A minibinder against Listeria hemin/hemoglobin-binding protein 1

A tryptophan on a loop, in the company of several tyrosines and aliphatic side chains, is the landmark of this site on hemin/hemoglobin-binding protein 1 from Listeria monocytogenes serovar 1/2a. All the structures and binding effects we will consider were computed, and none was measured.

The target sequence: ALKDGTYSVDYTVIQGDSDSASMANDYFDKPATVTVNGGKSTVSLQVNHSKWITGLWVEGNAVSVTSKNASSDTRKVSFPVSTLSNPVNAKIKVDIDDDDLNYHHEYQIKLRFDEGSAKALAGAVKSSDNNTTTPATKSDSSNKVTNPKSSDSSQMFLYGIIFVATGAGLILLKRRAIFK

The starting design, a helical minibinder of 94 residues: SEAAIKAIVSAIKNDPEDFKDLLKFLKKNSVKFIEQVKEALKGKPSNEVSDMFKELIATFERLAKEEGLEDNKHAKAFKIELEQYKFQMIEIDN

A model of the two together, with the target as the first chain:
Amino acid sequence: ALKDGTYSVDYTVIQGDSDSASMANDYFDKPATVTVNGGKSTVSLQVNHSKWITGLWVEGNAVSVTSKNASSDTRKVSFPVSTLSNPVNAKIKVDIDDDDLNYHHEYQIKLRFDEGSAKALAGAVKSSDNNTTTPATKSDSSNKVTNPKSSDSSQMFLYGIIFVATGAGLILLKRRAIFK
Amino acid sequence: SEAAIKAIVSAIKNDPEDFKDLLKFLKKNSVKFIEQVKEALKGKPSNEVSDMFKELIATFERLAKEEGLEDNKHAKAFKIELEQYKFQMIEIDN
């Protein structure tokens, strides 16, 4: 169990009915900040694609929104958790409206914290005397780092999807050029 | 492939009216298209599906930036279309 304090803690969003990662995991920025006070844990984290992830409930309760940034399409949320040692039940709402898309779904998920990854933060992050260049932590979460793909068939499948989309597009572009 | 994405970037840069027609076509057919993609991806681990879409989107962004299109409205619209496809893949969670 973590002592009282503030920590940076890694976590994974997993499926509501298994321990496998959820596709939703990408929309939750890492790490989380966890504050332990009197043995009670409060999590703060950032959600990206905030316009499409329109609701989040943790252990049945709507999270508190602590800040929003429209230009980056993110919001920070805060919520208590009953434990960091086991996955915590949660639910998200996804709403996307577009010309021909009317997508409205709720998904059960769990938040799995890696308590062993906890790093104590200087409790005086309040000392922003560190000065002017408190830059954004460069969270290069989109590190397209050289990871070998799991299999060549996954790559060929991805290329098949791209081929279909662009083949249809190229046919339309050719048709328009002919009509000129 | 990267060549296919280059063709889309070229259309955005050089033939934006043709790109607009392409985008309309994709949006009108998106439900059917997404169902085919979901069926083809059924059973794959979600992290693999996520990586596939991240690579697709990152490749588009890189190629669009190389052509000076990072602030172009059509490039932004195509990125949003790809992001919507990726979001709908939440349905394939085991």
């Amino acid at each position: 169990a973590l002592k009282d304090g503030t920590y940076s803690v890694d976590y994974t969003v997993i499926q509501g009915d298994s321990d496998s990662a959820s596709m939703a995991n990408d929309y939750f920025d890492k790490p989380a900040t966890v504050t332990v006070n009197g043995g009670k844990s409060t999590v703060s984290l950032q959600v990206n694609h905030s316009k499409w992830i329109t609701g989040l409930w943790v252990e049945g309760n709507a999270v508190s929104v602590t800040s929003k940034n429209a230009s980056s399409d993110t919001r920070k949320v805060s919520f208590p958790v009953s434990t960091l040692s086991n996955p915590v039940n949660a639910k998200i709402k996804v709403d996307i409206d577009d010309d021909d898309l009317n997508y409205h779904h709720e998904y059960q998920i769990k938040l799995r914290f890696d308590e062993g990854s906890a790093k104590a933060l200087a409790g005086a992050v309040k000392s922003s005397d560190n000065n002017t260049t408190t830059p954004a932590t460069k969270s290069d979460s989109s590190n397209k780092v050289t990871n070998p793909k799991s299999s060549d068939s996954s790559q060929m499948f991805l290329y098949g999807i791209i081929f279909v989309a662009t083949g249809a597009g190229l046919i339309l572009l050719k048709r328009r050029a002919i009509f000129k | 492939s990267e060549a296919a994405i280059k063709a889309i970037v070229s259309a955005i840069k050089n033939d934006p009216e043709d790109f607009k027609d392409l985008l309309k076509f994709l949006k009108k057919n998106s439900v059917k298209f997404i169902e085919q993609v979901k069926e083809a991806l059924k059973g794959k681990p979600s992290n693999e599906v996520s990586d596939m879409f991240k690579e697709l989107i990152a490749t588009f962004e890189r190629l669009a930036k190389e052509e000076g299109l990072e602030d172009n409205k059509h490039a932004k619209a195509f990125k949003i279309e790809l992001e919507q496809y990726k979001f709908q893949m939440i349905e394939i969670d085991n």

That tryptophan is the target's W52, and in the starting model the binder laid helix 4 against it. Binder F87 sat among target Y27, H49, W52, I53, V94 and I96, while the end of the helix reached target Y103 and Y107. Helix 3 met target M23 and D26. Each mutant was built on the running best, initially this design, and compared with it.

1. With M52Y+F87V, predicted affinity fell steeply, and the starting design stayed. Binder M52, in helix 3, had rested against target F157 and L158, and binder F87 had filled the hollow beside target W52. The mutant could not be placed reliably on the target, so we have no new contacts to read. Valine was plausibly too short for that hollow, although the tyrosine may have shared the blame.

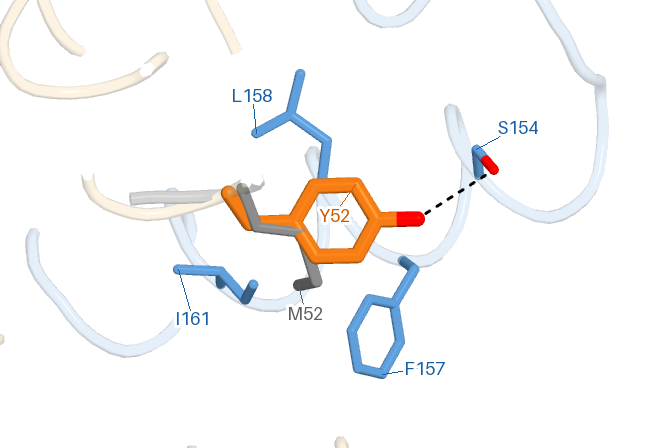
M52Y near target S154, F157, L158 and I161, with the old binder overlaid on the new pose, the old side chain gray, the new one orange and target residues blue. Throughout, dashed lines are the polar contacts of just the one model drawn; the text follows the consensus of the predictions, so the two can differ.

2. E91Y left predicted affinity about level and was not kept. In helix 4, the glutamate had hydrogen-bonded to target Y103 and leaned on both that ring and target Y107. The tyrosine only grazed them, and the binder shifted, drawing its I80 and E83 away from target W52. Either the glutamate's contacts mattered little, or new ones, such as a salt bridge from binder D18 to target R175, compensated.

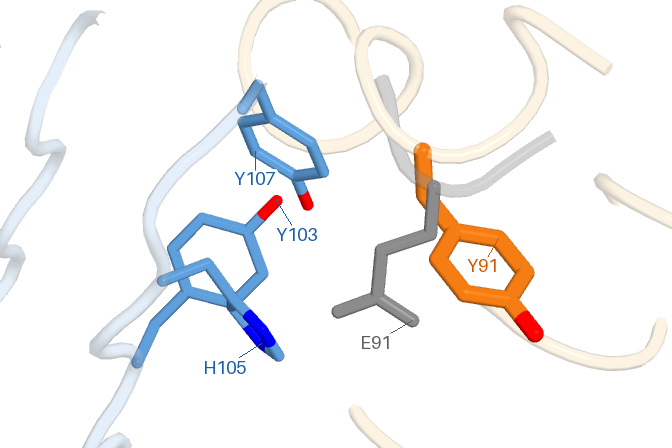
E91Y beside target Y103, H105 and Y107.

3. E91S+N94Q outperformed the starting design in silico and became the running best. The serine kept contact with target Y107 but gave up target Y103, which now touched binder F87 and formed a backbone hydrogen bond with binder Q88. At the binder's tip, neither N94 nor Q94 had a lasting partner. A smaller residue at 91 may have let helix 4 settle against the target, but the two mutations were not tested apart.

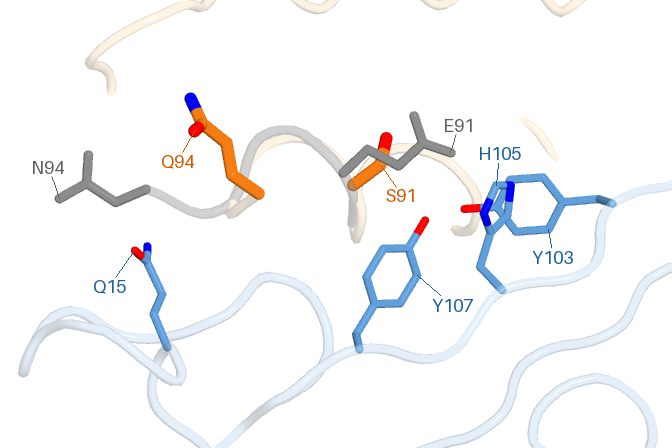
E91S+N94Q with target Q15, Y103, H105 and Y107.

4. D51A made no appreciable difference to predicted affinity, so the aspartate remained. This helix 3 residue had made no consistent contact, and the alanine merely brushed target M156. The binder moved, bringing helix 1 against target V164 while binder S46 left target A21 and S22. The charge at 51 apparently contributed little.

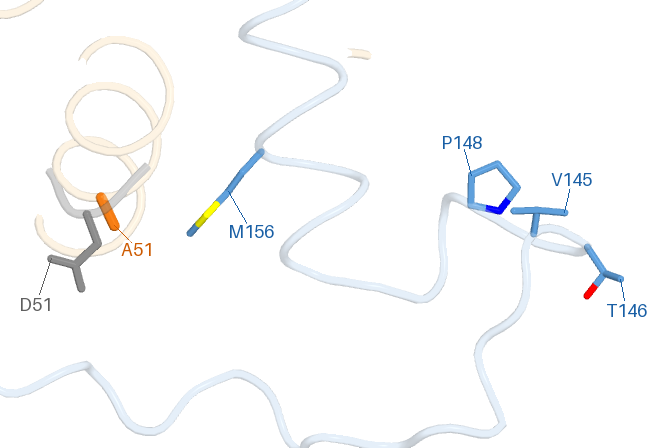
D51A with target V145, T146, P148 and M156.

5. F25S+T59V+E83A performed on a par with the running best in silico and was set aside. Position 25, in helix 2, stayed clear of the target, and V59, in helix 3, gained only a glancing contact with target Y159. In helix 4, alanine at 83 lay against target W52 just as glutamate had. That suggested the ring needed only the carbons nearest the binder's backbone at this position.

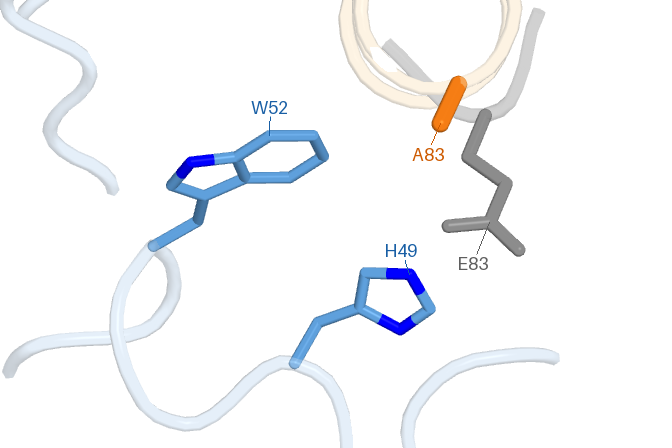
E83A next to target H49 and W52.

6. After L26S, predicted affinity was essentially unchanged, and the running best stood. The leucine, in helix 2, had touched target A165, whereas the serine found no regular partner. As the binder shifted, its N-terminal end picked up target F157, I161 and V164. The leucine's hydrophobic contact thus seemed dispensable, or easily replaced.

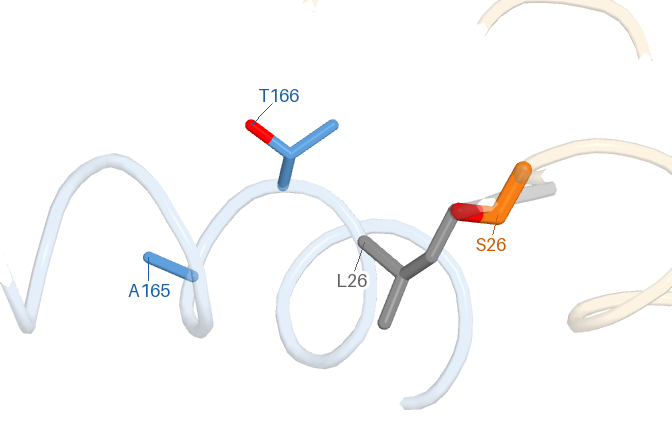
L26S near target A165 and T166.

7. D51Y+Q88L+S91Y underperformed in silico and was dropped. Binder Y51 gained a hydrogen bond to target K144. In helix 4, leucine at 88 traded target L101 for I96 and still touched target Y103, though without the backbone hydrogen bond. Binder Y91 only skimmed target Y103 and Y107, and helix 3 lost contacts with target A21, S22 and M23. The shift behind those losses may have been the cost, but we cannot assign it to one mutation.

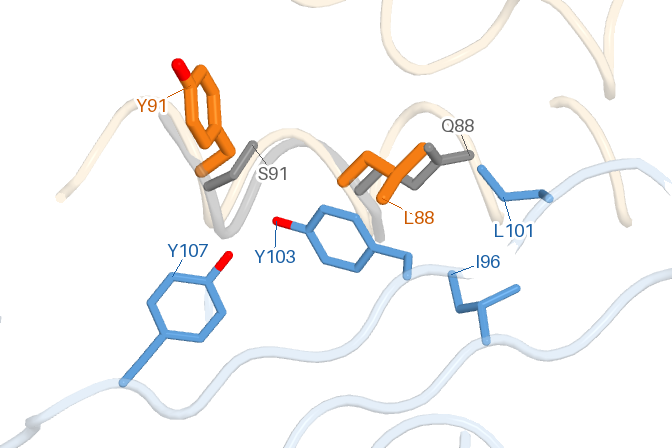
Q88L+S91Y among target I96, L101, Y103 and Y107.

8. Q84S+S91F brought a large fall in predicted affinity and went no further. Binder Q84, in helix 4, had spanned target W52 and I96, but serine reached only the tryptophan. Phenylalanine at 91 met target H105 instead of Y107. Shortening residue 84 may have left hydrophobic surface uncovered, and the new ring may have fitted poorly, but their effects could not be separated.

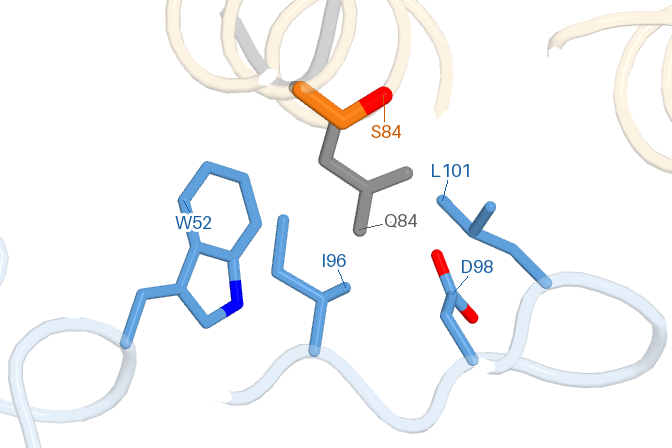
Q84S with target W52, I96, D98 and L101.

9. For I8L+E55K, predicted affinity held roughly steady, and neither mutation was retained. In helix 1, leucine reached target A168 and L172, where isoleucine had made no stable contact. In helix 3, lysine lay against target L158, replacing the glutamate's faint touch on target Q155. Extra contact with this largely hydrophobic C-terminal stretch of the target brought no evident net benefit.

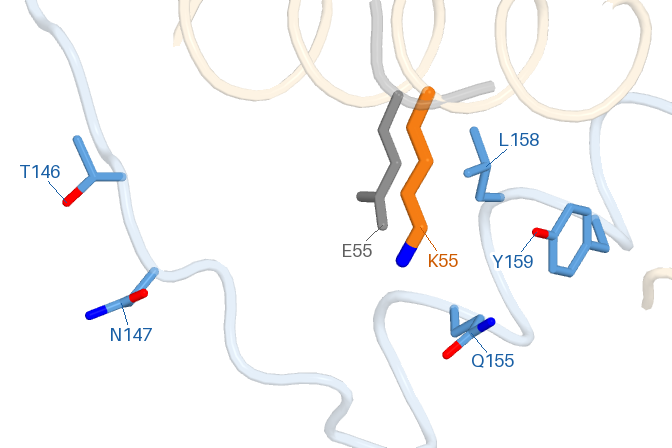
E55K with target T146, N147, Q155, L158 and Y159.

10. D18K roughly matched the running best in silico and was not adopted. The aspartate, in helix 2, had scarcely reached target L173, while the lysine rested against it, presumably through its longer hydrocarbon stem. Since reversing the charge changed so little, this position probably had no strong electrostatic role.

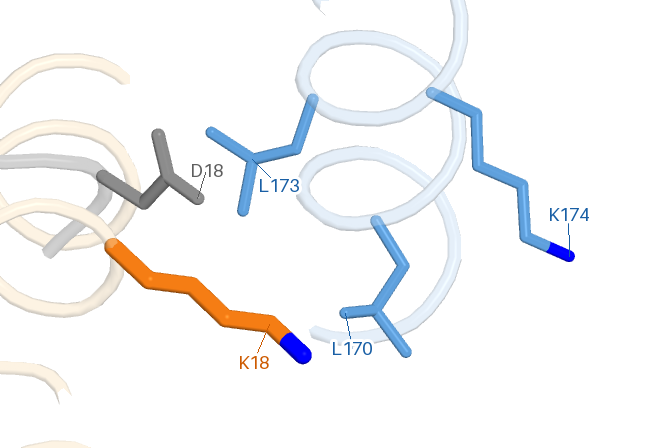
D18K near target L170, L173 and K174.

11. With Q88M, predicted affinity rose slightly, and this mutant became the running best. Like the glutamine, methionine lay against target L101 and Y103, although the backbone hydrogen bond was no longer seen. A flexible, nonpolar side chain probably suited a leucine and an aromatic ring better than an amide did. Leucine at 88 had been part of an underperforming mutant, so the benefit cannot be assumed for every hydrophobic residue.

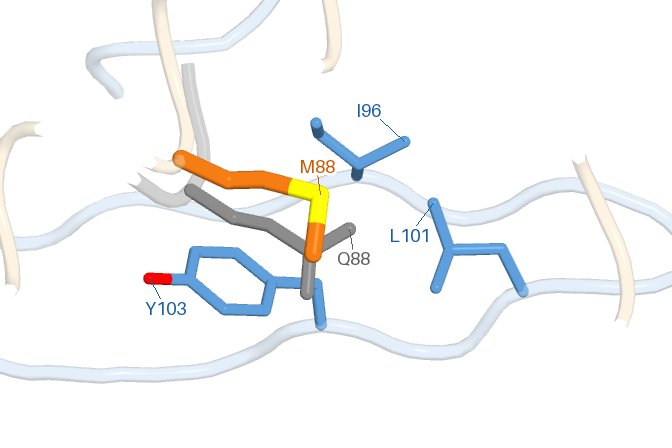
Q88M beside target I96, L101 and Y103.

12. S30A+E81L+F87M outperformed the running best in silico and took its place. In helix 2, alanine sat against target L101, which serine had only brushed. Position 81, in helix 4, had no persistent contact before or after. Methionine at 87 preserved the backbone hydrogen bond to target Y27 and the contacts with target Y27, W52, I53 and V94, while exchanging I96 for H49. The binder shifted, and its I80 returned to target W52. A flexible chain may have followed the hollow better than a rigid ring, but the gain belonged to the three mutations together.

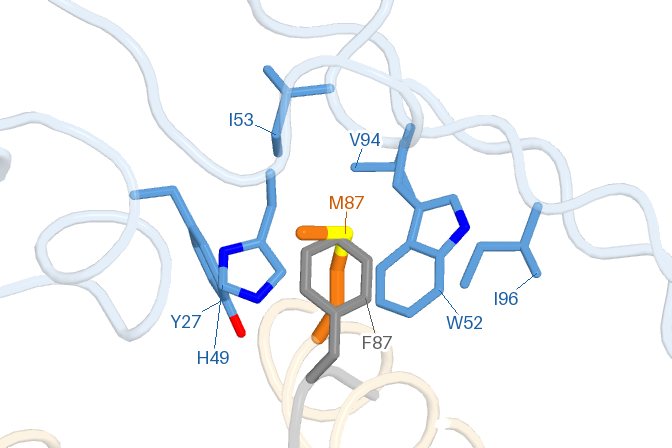
F87M among target Y27, H49, W52, I53, V94 and I96.

13. M52L+Q84M left predicted affinity about where it was and was not carried forward. Binder M52 had by now no regular partner, and leucine there met target S154 and Q155. Methionine at 84 still spanned target W52 and I96, touching D98 in place of L101. Set beside the earlier serine, this hinted that reach mattered more at 84 than the amide did, though both came with a second mutation.

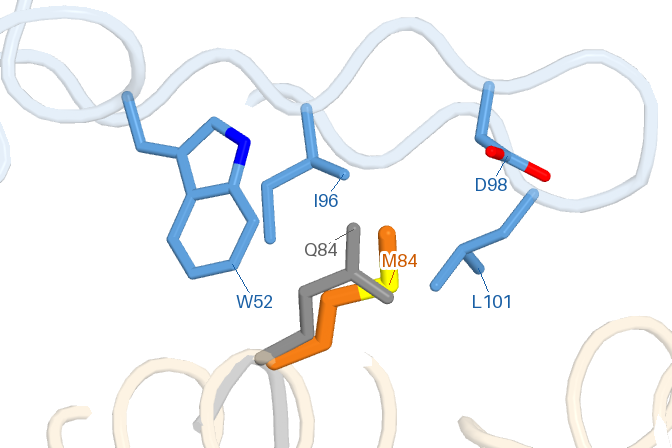
Q84M with target W52, I96, D98 and L101, the old binder overlaid on the new pose.

14. S46A+S91I came out about even in silico, and both serines stayed. In helix 3, alanine lost the hydrogen bond to the backbone of target A21 but remained against target S22 and M23. Isoleucine at 91 kept target Y107 and added H105. The hydroxyl at 46 therefore looked nonessential, and position 91 seemed able to hold something larger than serine.

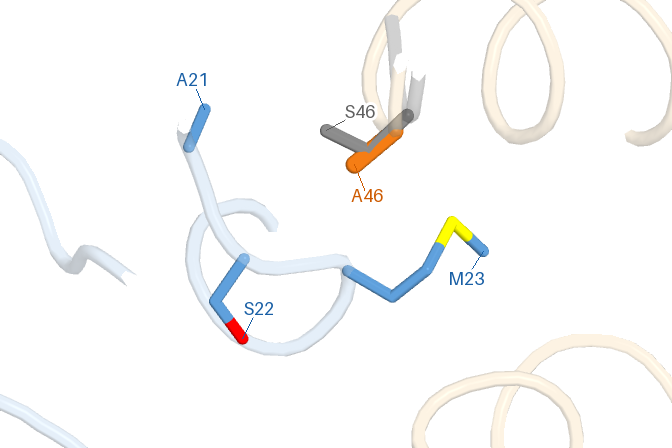
S46A with target A21, S22 and M23, the old binder overlaid on the new pose.

15. With D21Q+F25L+V31R, all in helix 2, predicted affinity hardly moved, and the running best was retained. Position 21 remained away from the target, and leucine at 25 just reached target I171. The arginine hydrogen-bonded to the backbone of target N102, where valine had grazed target Y103. That bond may have been offset as the binder shifted and its M88 lost target L101.

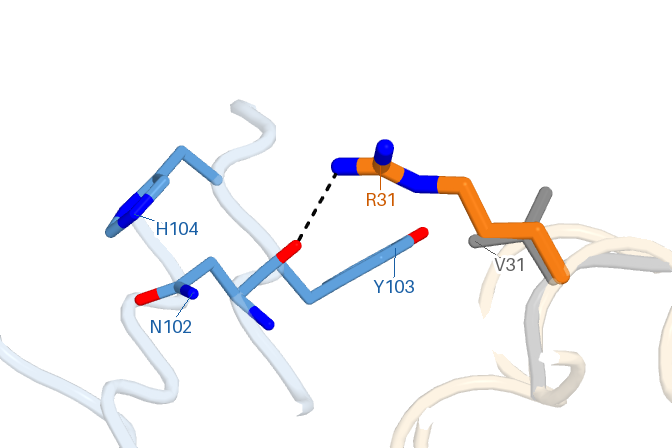
V31R with target N102, Y103 and H104, the old binder overlaid on the new pose.

16. K28R was about neutral for predicted affinity and was not kept. The lysine, in helix 2, already touched target D100, and arginine added a salt bridge to it. Meanwhile binder K27 lost its close fit against target D98, and binder D93 lost its hydrogen bond to the backbone of target M23. One polar interaction may simply have been traded for others.

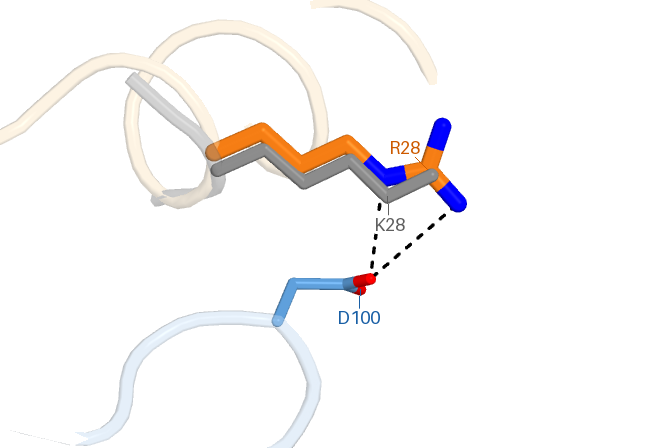
K28R beside target D100, the old binder overlaid on the new pose.

The best design overall was mutant 12, which carried S30A+E81L+F87M+Q88M+E91S+N94Q. It outperformed the start by a wide margin in silico, and its interface was modelled with confidence.

Its sequence: SEAAIKAIVSAIKNDPEDFKDLLKFLKKNAVKFIEQVKEALKGKPSNEVSDMFKELIATFERLAKEEGLEDNKHAKAFKILLEQYKMMMISIDQ

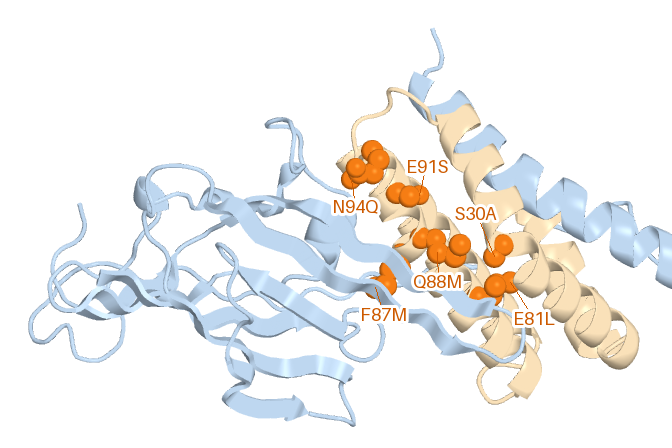
The whole final complex, with the target pale blue, the binder pale orange and the side chains that differ from the start as orange spheres.

So what did this target want from a binder? The predictions favored a helix laid along the hydrophobic surface between target Y27, W52 and Y103. At its center, binder position 87 suited a sizeable nonpolar side chain, phenylalanine or, in the best design, methionine. Position 84 appeared to need the length of glutamine or methionine to span target W52 and I96. At 88, methionine against target L101 and Y103 gave the only gain traceable to a single mutation, and a slight one. Alanine at 30 and serine at 91 were favored as parts of combinations.

Around that core, binder I80 and E83 flanked target W52, and binder V49, S50 and I90 covered target M23. Binder K54 and K86 formed salt bridges with target D26, binder K27 did so with target D98, and binder D93 hydrogen-bonded to target S22. Of these positions only 83 was varied, so the importance of the others rested on the models alone.

The predictions argued for caution with short side chains at 84 and 87, and with aromatic rings at 91, which gave nothing alone in the case of tyrosine and appeared in two underperforming combinations. They also offered little reward for added polar bonds at the rim, or for contacts with the target's C-terminal stretch, which changed from mutant to mutant.